# Side-chain swaps in an antibody Fv against a DDE-type integrase/transposase/recombinase

The target was a DDE-type integrase/transposase/recombinase from Actinomycetes, possibly just one domain of it.

Target sequence: MHDDPMQREFVTPAPNELWFSDITEHWTGEGKLYLCAVKDVFSNRIVDYSIDAQMTSSLAVSALNNAVLRRRDVAGCALHTDRGSPFRSRELQRALTGHRMTGSIGRDGA

Starting Fv, numbered sequentially along each chain: VH: QVQLVQSGAEVVKPGASVKVSCKASGYTFFGHAIHWVRQAPGQGLEWIGSIIIIIGDTNYAQKFQGRATLTVDTSISTAYMELSRLRSDDTAVYYCTRLSYSKGRVMDVWGKGTTVTVSS VL: DIVMTQTPLSLSVTPGQPASISCKSSQSLLDSNGYSVLSWYLQKPGQSPQSLIYKESNRFSGVPDRFSGSGSGTDFTLKISRVEAEDVGVYYCGQSFGLLSTFGSGTKVEIK

Computed backbone of the complex, before any changes:
């Protein structure tokens, strides 16, 4: 996830209004793994995640779809992400629209 | 072969804490979550919590929030469950289990269990 | 939390006869790919649980084909076409959607 000070300064009045998502990479003895996590700003808790050996749009879409399935009622929720390519994909944008969510992309260095 | 090897039986007094270990072998420990499940004598399975090993994120059943603590030591591929302020109704067999993502989030490997007896 | 309601609580079965166990979830268990992520476990007497079925109907390696799972997103069934002595134990349905897991209360299967 991104810098905790930035996340701690966002406040929402209810769950499922603003979610953050980020991808981290982890080296193992058997290769690289990527984790995409979705976090609810209201509670500061991870809603859901995905893990894959490849950093593709499907990694981000899977994490989003998992989080939506867990929370169900998410129409109007905004997903805030960094500028990484999996988050700028057409596939993710279609998934957001399909869930009646909106996307928000952070600035460089944010 | 994939294995989860748990620490031995514990007898503890009410009010104390217990820490159960679960050593993984035969797979990439870092790439899976570990879940903890208990079973009181004659009862069903009760989920305690989980840890996402990559980031150390933990989730607990409401009943155990504030009493259970899940940790890992990735250098020895070992997960731990600590339960504090023990009561007689915490007497149970405690299992660690691995969550498989490739099979749709199923507990595919189970430890043999650790019997914890809370007795005065 | 997703509540898993399992029936019956026990079955006493004549050897060679079929058995059927029902599990109902309080919410749909369909994942983003359209599969129901319901699992079945067996705990034989004196043993830890073992995995039987994943994704509603898929058998784990080594599970006999007399075990079959089916369902419809919230209603699930495990069938044993011909119960054998080695099938004795407690069967649990379970789900691990999101970061939380829940189990049914269990169904004890005995041979009469």
């Amino acid at each position: 996830m991104h810098d905790d000070p930035m996340q701690r300064e966002f406040v929402t009045p209810a769950p499922n209004e603003l979610w953050f998502s980020d991808i981290t990479e982890h080296w193992t003895g058997e290769g690289k793994l990527y984790l995409c996590a979705v976090k609810d700003v209201f509670s500061n808790r991870i809603v859901d995640y995905s893990i894959d050996a490849q950093m593709t749009s499907s990694l981000a879409v899977s994490a989003l779809n998992n989080a939506v399935l867990r929370r169900r009622d998410v129409a109007g929720c905004a997903l805030h992400t960094d500028r990484g390519s999996p988050f700028r994909s057409r596939e993710l944008q279609r998934a957001l629209t399909g869930h009646r969510m909106t996307g928000s992309i952070g600035r460089d260095g944010a | 072969q994939v294995q989860l090897v748990q620490s031995g039986a514990e007898v503890v007094k009410p009010g104390a804490s217990v820490k159960v270990s679960c050593k993984a072998s035969g797979y990439t420990f870092f790439g899976h979550a570990i879940h903890w499940v208990r079973q009181a004598p004659g009862q069903g399975l009760e989920w305690i919590g989980s840890i996402i090993i990559i980031i150390g994120d933990t989730n607990y059943a409401q009943k155990f929030q504030g009493r259970a603590t899940l940790t890992v030591d990735t250098s020895i591929s070992t997960a731990y469950m600590e339960l504090s302020r023990l009561r007689s109704d915490d007497t149970a067999v405690y299992y660690c289990t691995r969550l498989s993502y490739s099979k749709g989030r199923v507990m595919d490997v189970w430890g043999k269990g650790t019997t914890v007896t809370v007795s005065s | 939390d997703i509540v898993m309601t399992q029936t019956p609580l026990s079955l006493s079965v004549t050897p060679g006869q079929p058995a059927s166990i029902s599990c109902k979830s309080s919410q749909s268990l369909l994942d983003s790919n359209g599969y129901s992520v319901l699992s079945w476990y067996l705990q034989k007497p004196g043993q830890s649980p073992q995995s039987l079925i994943y994704k509603e109907s898929n058998r784990f390696s080594g599970v006999p084909d007399r075990f079959s799972g089916s369902g419809s997103g919230t209603d699930f069934t495990l069938k044993i076409s011909r119960v054998e002595a080695e099938d004795v134990g407690v069967y649990y349905c379970g789900q691990s959607f999101g970061l939380l897991s829940t189990f049914g209360s269990g169904t004890k299967v005995e041979i009469k």

All structures and effects described here come from computational predictions assessed at the binding interface, and none was measured.

## Trial 1: light S32Y

Light S32, in CDR-L1, rested against N65 on a target helix. Swapping it for tyrosine was predicted to strengthen binding, and this design became the parent, the best so far and the base for the next swap. The tyrosine kept N65 and also reached target H99, while heavy I55 picked up target I46. The broad ring probably covered helical surface that serine was too short to reach.

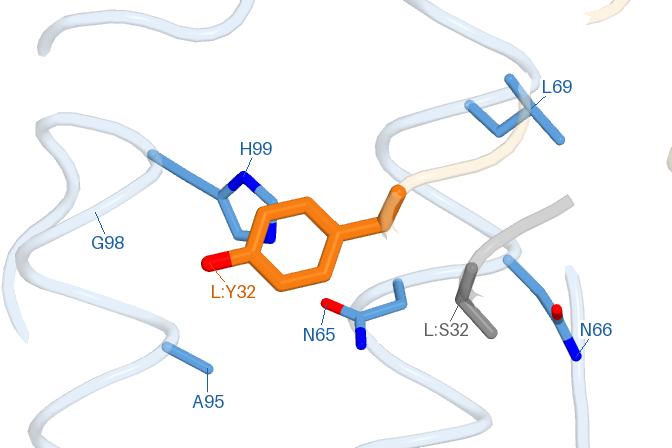
Light S32Y near target N65, L69 and H99, with the old side chain in gray, the new one in orange and target residues in blue. Each close-up shows one of several predicted models, with close polar atoms joined by dashes; the text counts only contacts that most of the models share.

## Trial 2: heavy F30L

Heavy F30, in CDR-H1, lay against H26 on a target strand. With leucine there, the design was far more likely to bind, by the model, and it became the parent. The leucine touched the target's loop residue T28 instead. A smaller, more flexible hydrophobic group may have fitted this spot better than a rigid ring, although the change of partner alone hardly explains so large a gain.

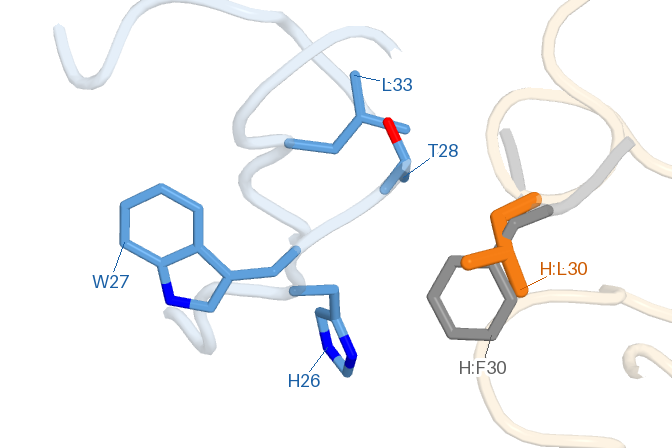
Heavy F30L beside target H26, W27 and T28.

## Trial 3: light F97I

Light F97, in CDR-L3, only grazed target L69 and R72. Isoleucine was predicted to be advantageous and was carried forward. It settled against L69, even as heavy N59 lost a hydrogen bond to target R45 and light L99 let go of target R70. The compact, branched side chain likely met the target leucine more snugly than the ring had.

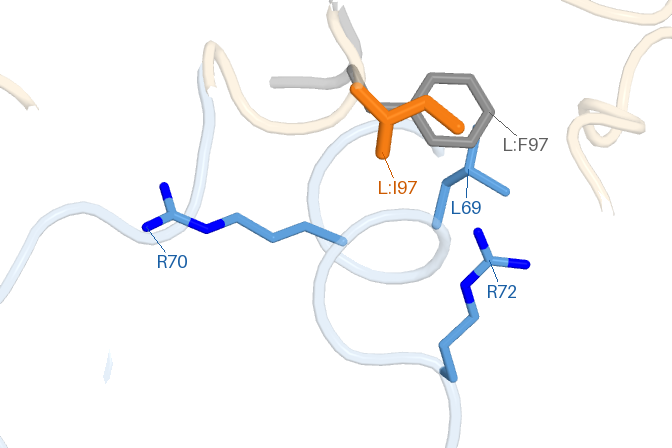
Light F97I with target L69, R70 and R72.

## Trial 4: light G98A

Light G98, also in CDR-L3, hydrogen-bonded through its backbone to R70 on a target helix. Alanine was predicted to weaken binding, so the parent stood. The alanine touched R70, and heavy R105 gained target N66, but R70 lost the backbone bond, a hydrogen bond from heavy N59 and its contact with light L100. The new packing apparently did not repay those losses.

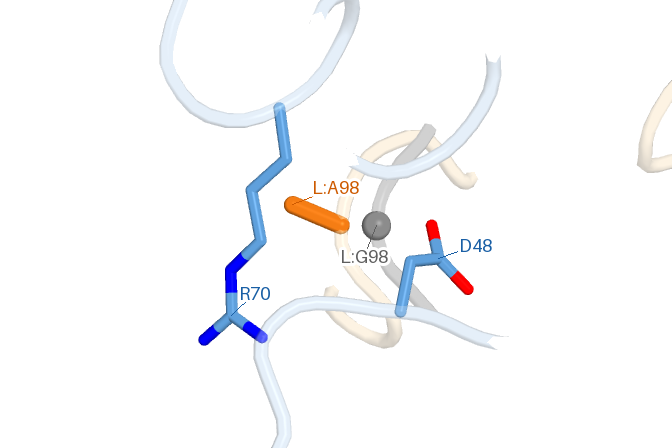
Light G98A near target D48 and R70.

## Trial 5: heavy Y101M

Heavy Y101, in CDR-H3, hydrogen-bonded to target Y49 and lay across both Y49 and I51, two strand residues. Methionine was predicted to be tolerated, with no real change, and the parent was kept. Yet the methionine held no lasting contact with the target. This suggests that the tyrosine contributed less than its well-connected appearance implied.

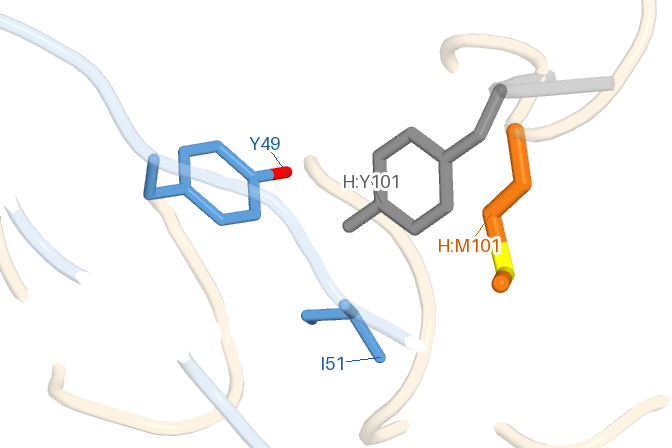
Heavy Y101M next to target Y49 and I51.

## Trial 6: light G98L

This trial put leucine in place of light G98, whose backbone bonded to target R70. The model made the design less likely to bind, and the swap was dropped. The leucine leaned on target L69 and R70, and light L99 regained R70. As with alanine, however, R70 lost both hydrogen bonds and its contact with light L100. Extra hydrophobic contact seemed a poor substitute for that arrangement.

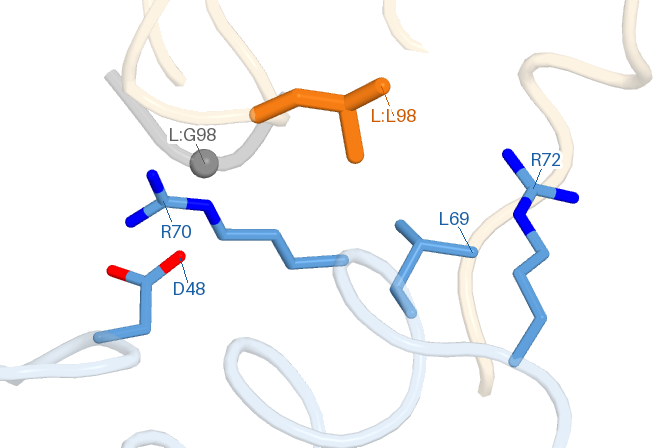
Light G98L among target D48, L69, R70 and R72.

## Trial 7: heavy T28Y

Heavy T28, in CDR-H1, sat against the target's own T28. Tyrosine was predicted to diminish binding sharply and was discarded. It hydrogen-bonded to target T28 and reached target E30 and L33, while over on the light chain Y32 lost target N65. Accommodating the large ring may have shifted the whole Fv, so that local gains came at the expense of fit elsewhere.

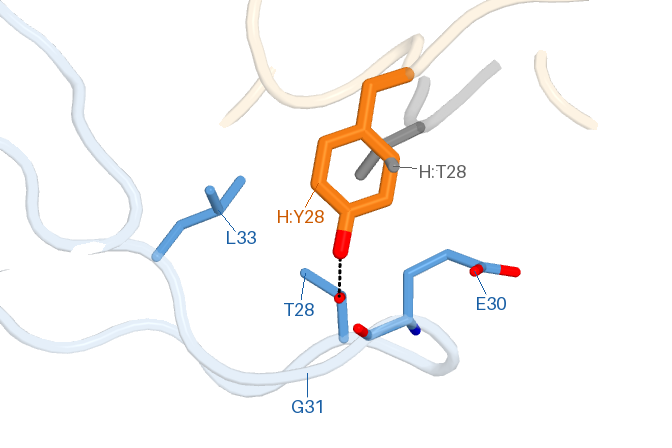
Heavy T28Y with target T28, E30 and L33.

## Trial 8: light G98S

Serine, small and polar, was tried at light G98, the backbone partner of target R70. It was predicted to be damaging, and the parent remained. The serine touched R70 without keeping the backbone bond, and light L100 again came away from that arginine. Heavy N59 held on this time, so the losses within CDR-L3, with little to offset them, were probably costly in themselves.

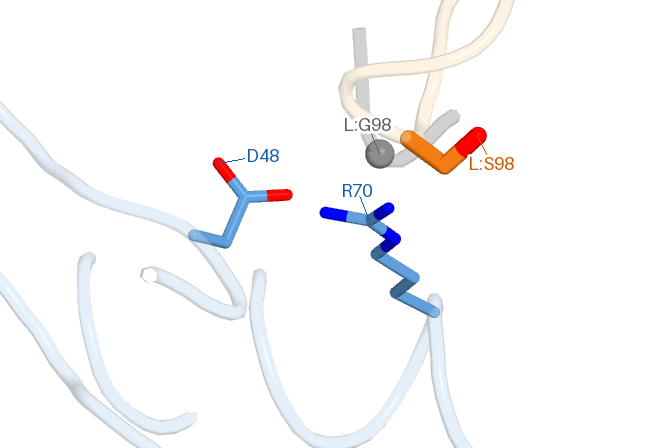
Light G98S beside target D48 and R70.

## Trial 9: heavy R105F

Heavy R105, in CDR-H3, formed a salt bridge with target D48 and a hydrogen bond to the backbone of target Y49. Phenylalanine left predicted binding about the same and was not adopted. The ring gave up both polar links and lay against N66 and L69 on the target helix, while heavy N59 recovered its bond to target R45. These gains plausibly balanced the loss, making the salt bridge look replaceable.

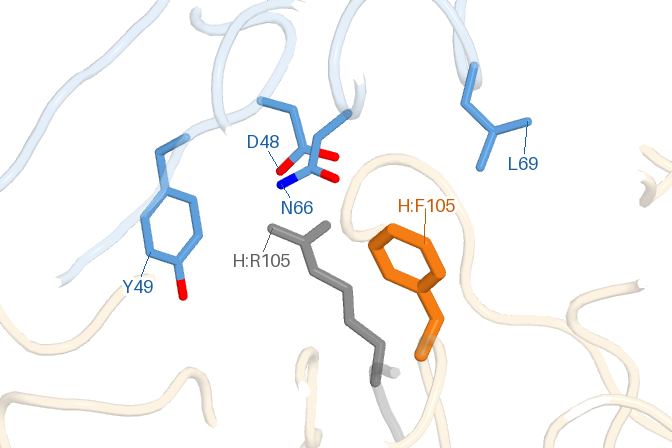
Heavy R105F with target D48, Y49, N66 and L69.

## Trial 10: light S28R

Light S28, in CDR-L1, used its backbone to hydrogen-bond to R72 in a target loop. With arginine, the design was about as likely to bind, by the model, and the parent stayed. The backbone bond survived, and light Q27 added some packing against R72. Because the interaction ran through the main chain, the identity of the side chain probably mattered little.

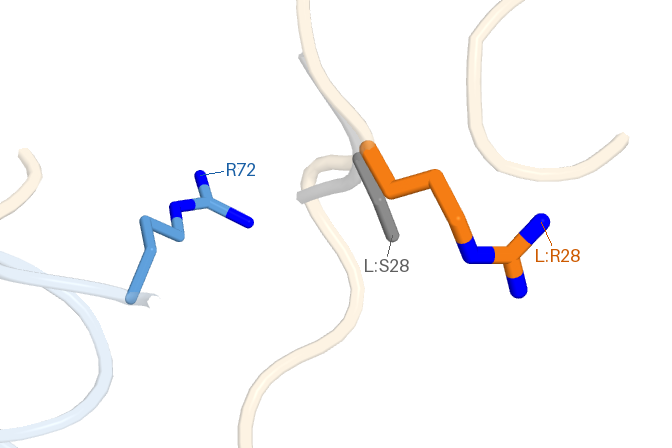
Light S28R near target R72.

## Trial 11: heavy I52F

Heavy I52, in CDR-H2, pressed against target Y49. Phenylalanine was predicted to weaken binding and was set aside. The ring kept Y49 and added target L35 and I51, so the contacts do not account for the decline. One possibility is that it crowded a strand surface that isoleucine already fitted well.

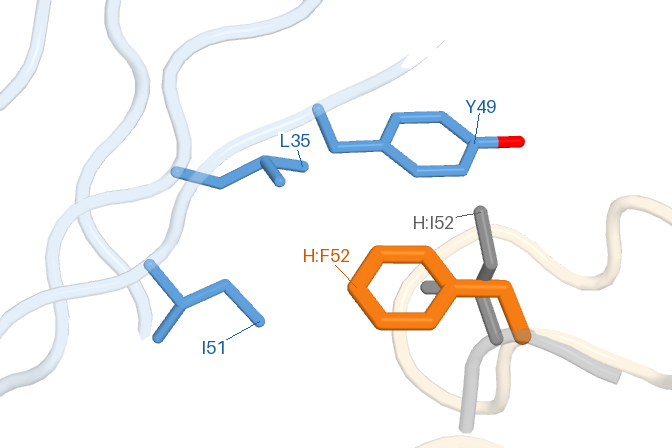
Heavy I52F against target L35, Y49 and I51.

## Trial 12: heavy R105E

Glutamate reversed the charge of heavy R105, which had paired with target D48 and bonded to the Y49 backbone. The swap was predicted to be severely damaging, and the parent was retained. It put a negative charge close to D48. Heavy N59 traded target R70 for R45, and light G98 also lost its bond to R70. Since neutral phenylalanine had been tolerated, repulsion and the disruption around R70 were likelier causes than the missing salt bridge alone.

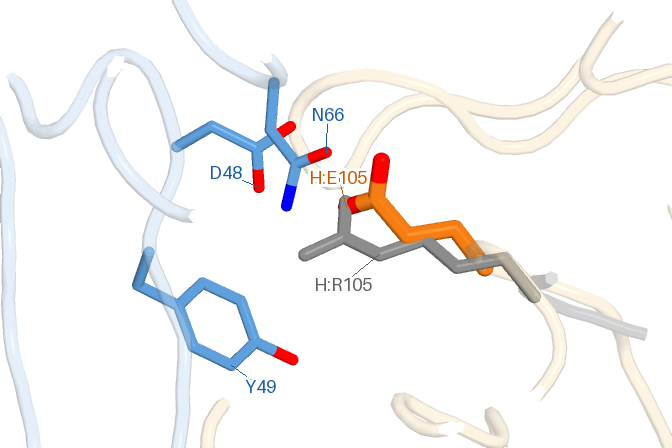
Heavy R105E near target D48, Y49 and N66.

## Trial 13: light I97G

Light I97, introduced in trial 3, rested on target L69. Removing its side chain with glycine was predicted to diminish binding, so isoleucine stayed. Glycine made no stable contact, and light G98 and L100 both lost target R70. Light L99 gained target I46 and R70, and heavy N59 gained target R45, evidently without making up the difference. Isoleucine probably both covered L69 and steadied CDR-L3, which glycine would leave more flexible.

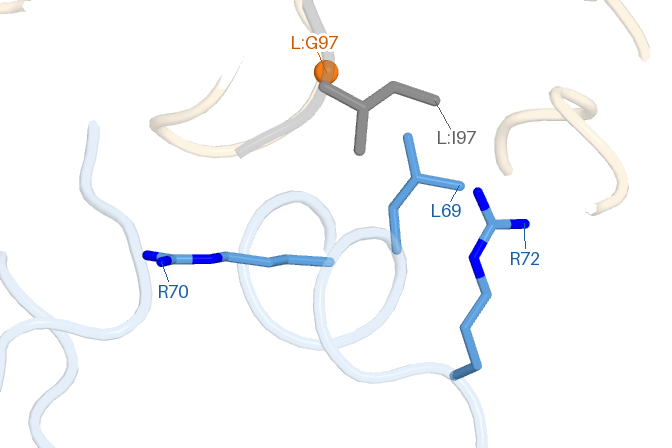
Light I97G with target L69, R70 and R72.

## Trial 14: heavy N59G

Heavy N59, in CDR-H2, hydrogen-bonded to target R70. Glycine made the design much less likely to bind, by the model, and was rejected. The position lost touch with the target, and the backbone of light G98 switched its bond from R70 to target D48. The asparagine may have held the long arginine side chain where the light chain could also engage it, so that one swap undid two bonds.

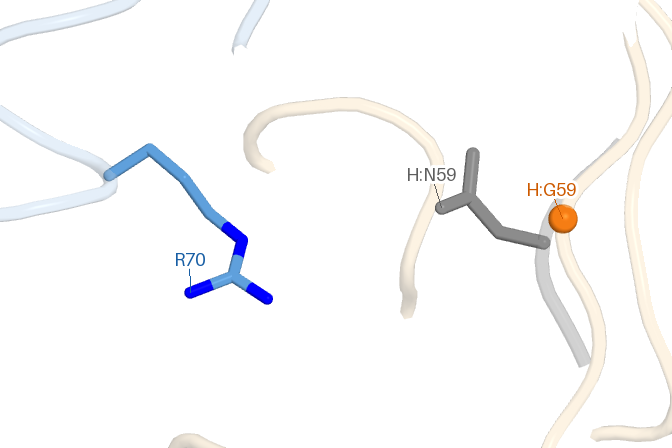
Heavy N59G beside target R70.

## Trial 15: light G98T

Threonine replaced light G98, whose backbone bonded to target R70. It was predicted to be tolerated but brought no gain, and the parent was unchanged. Like the other replacements here, it touched R70 while the backbone bond and the light L100 contact disappeared. However, heavy N59 kept its bond, and light L99 gained both target D48 and R70. That combination may have provided the compensation that alanine, leucine and serine lacked.

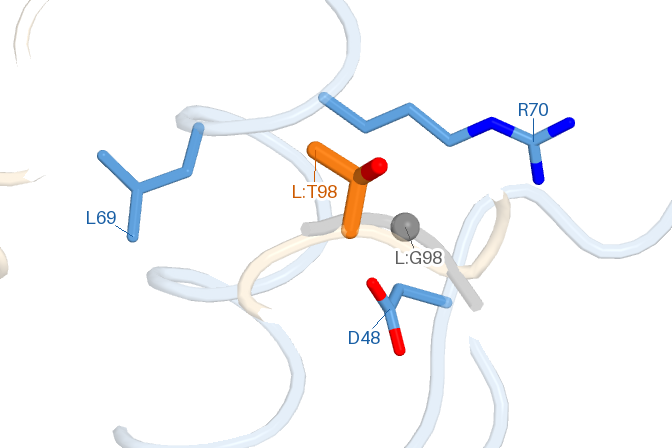
Light G98T among target D48, L69 and R70.

## Trial 16: light L30I

Light L30, in CDR-L1, only brushed target L69. Isoleucine made no appreciable difference to predicted binding and was not kept. It remained just as marginal to L69, so exchanging two similar side chains at the rim of the interface likely had little to alter.

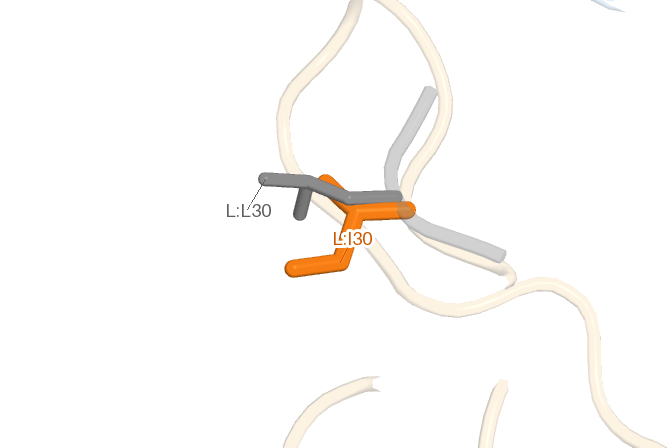
Light L30I, with no target residue close enough to be drawn.

## Trial 17: light L100E

Light L100, in CDR-L3, lay against target R70. Glutamate was predicted to be neutral for binding, and the parent stood. It formed a salt bridge with R70 in place of the packing. Charged groups must shed water to pair up, and that cost, together with the lost leucine contact, may have cancelled the benefit.

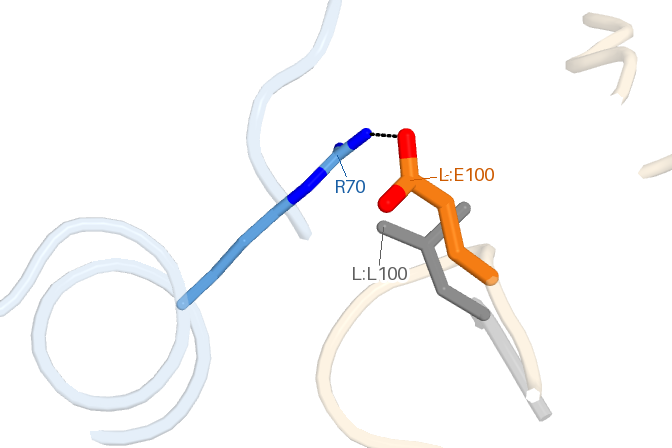
Light L100E next to target R70.

## The resulting design

The best design carried light S32Y, heavy F30L and light F97I. By the model, it was far more likely to bind than the starting Fv, and its interface was predicted with confidence.

Final Fv: VH: QVQLVQSGAEVVKPGASVKVSCKASGYTFLGHAIHWVRQAPGQGLEWIGSIIIIIGDTNYAQKFQGRATLTVDTSISTAYMELSRLRSDDTAVYYCTRLSYSKGRVMDVWGKGTTVTVSS VL: DIVMTQTPLSLSVTPGQPASISCKSSQSLLDYNGYSVLSWYLQKPGQSPQSLIYKESNRFSGVPDRFSGSGSGTDFTLKISRVEAEDVGVYYCGQSIGLLSTFGSGTKVEIK

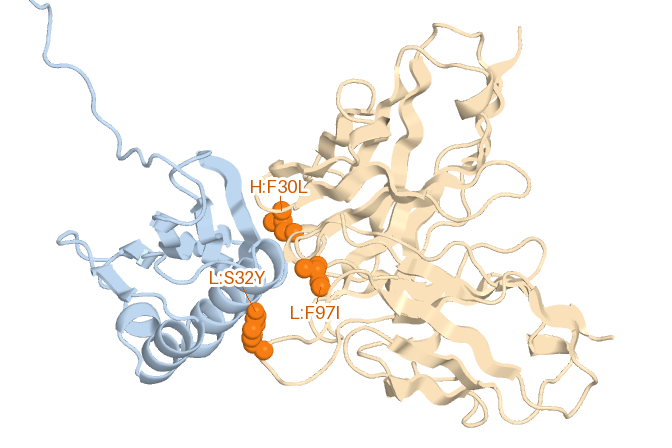
The whole final complex, with the target in pale blue, the binder in pale orange and the side chains that differ from the start as orange spheres.

## What this target wants from a binder

On the target's helical surface, the predictions favored tyrosine at light 32, which finally covered N65, V68, L69 and H99, and a compact hydrophobic side chain at light 97 against L69. Target R70 looked like a hub, held by the amide of heavy N59, the backbone of light G98 and the side chain of light L100. Keeping that asparagine and glycine was favored, although threonine at light 98 and glutamate at light 100 were tolerated.

Along the target's strands and the loop around its T28, the predictions preferred modest side chains to aromatic rings: threonine at heavy 28, leucine at heavy 30 and isoleucine at heavy 52. Heavy I54 and I55 also covered target L35 but were never varied. Heavy 105 accepted either arginine pairing with D48 or phenylalanine lying on the helix, while heavy 101, light 28 and light 30 each tolerated the one swap tried.

The predictions argued against a negative charge beside D48, extra bulk at heavy 28 or 52, and glycine at heavy 59 or light 97. Added contacts were no guarantee of stronger predicted binding, especially when they came at the cost of the bonds to R70.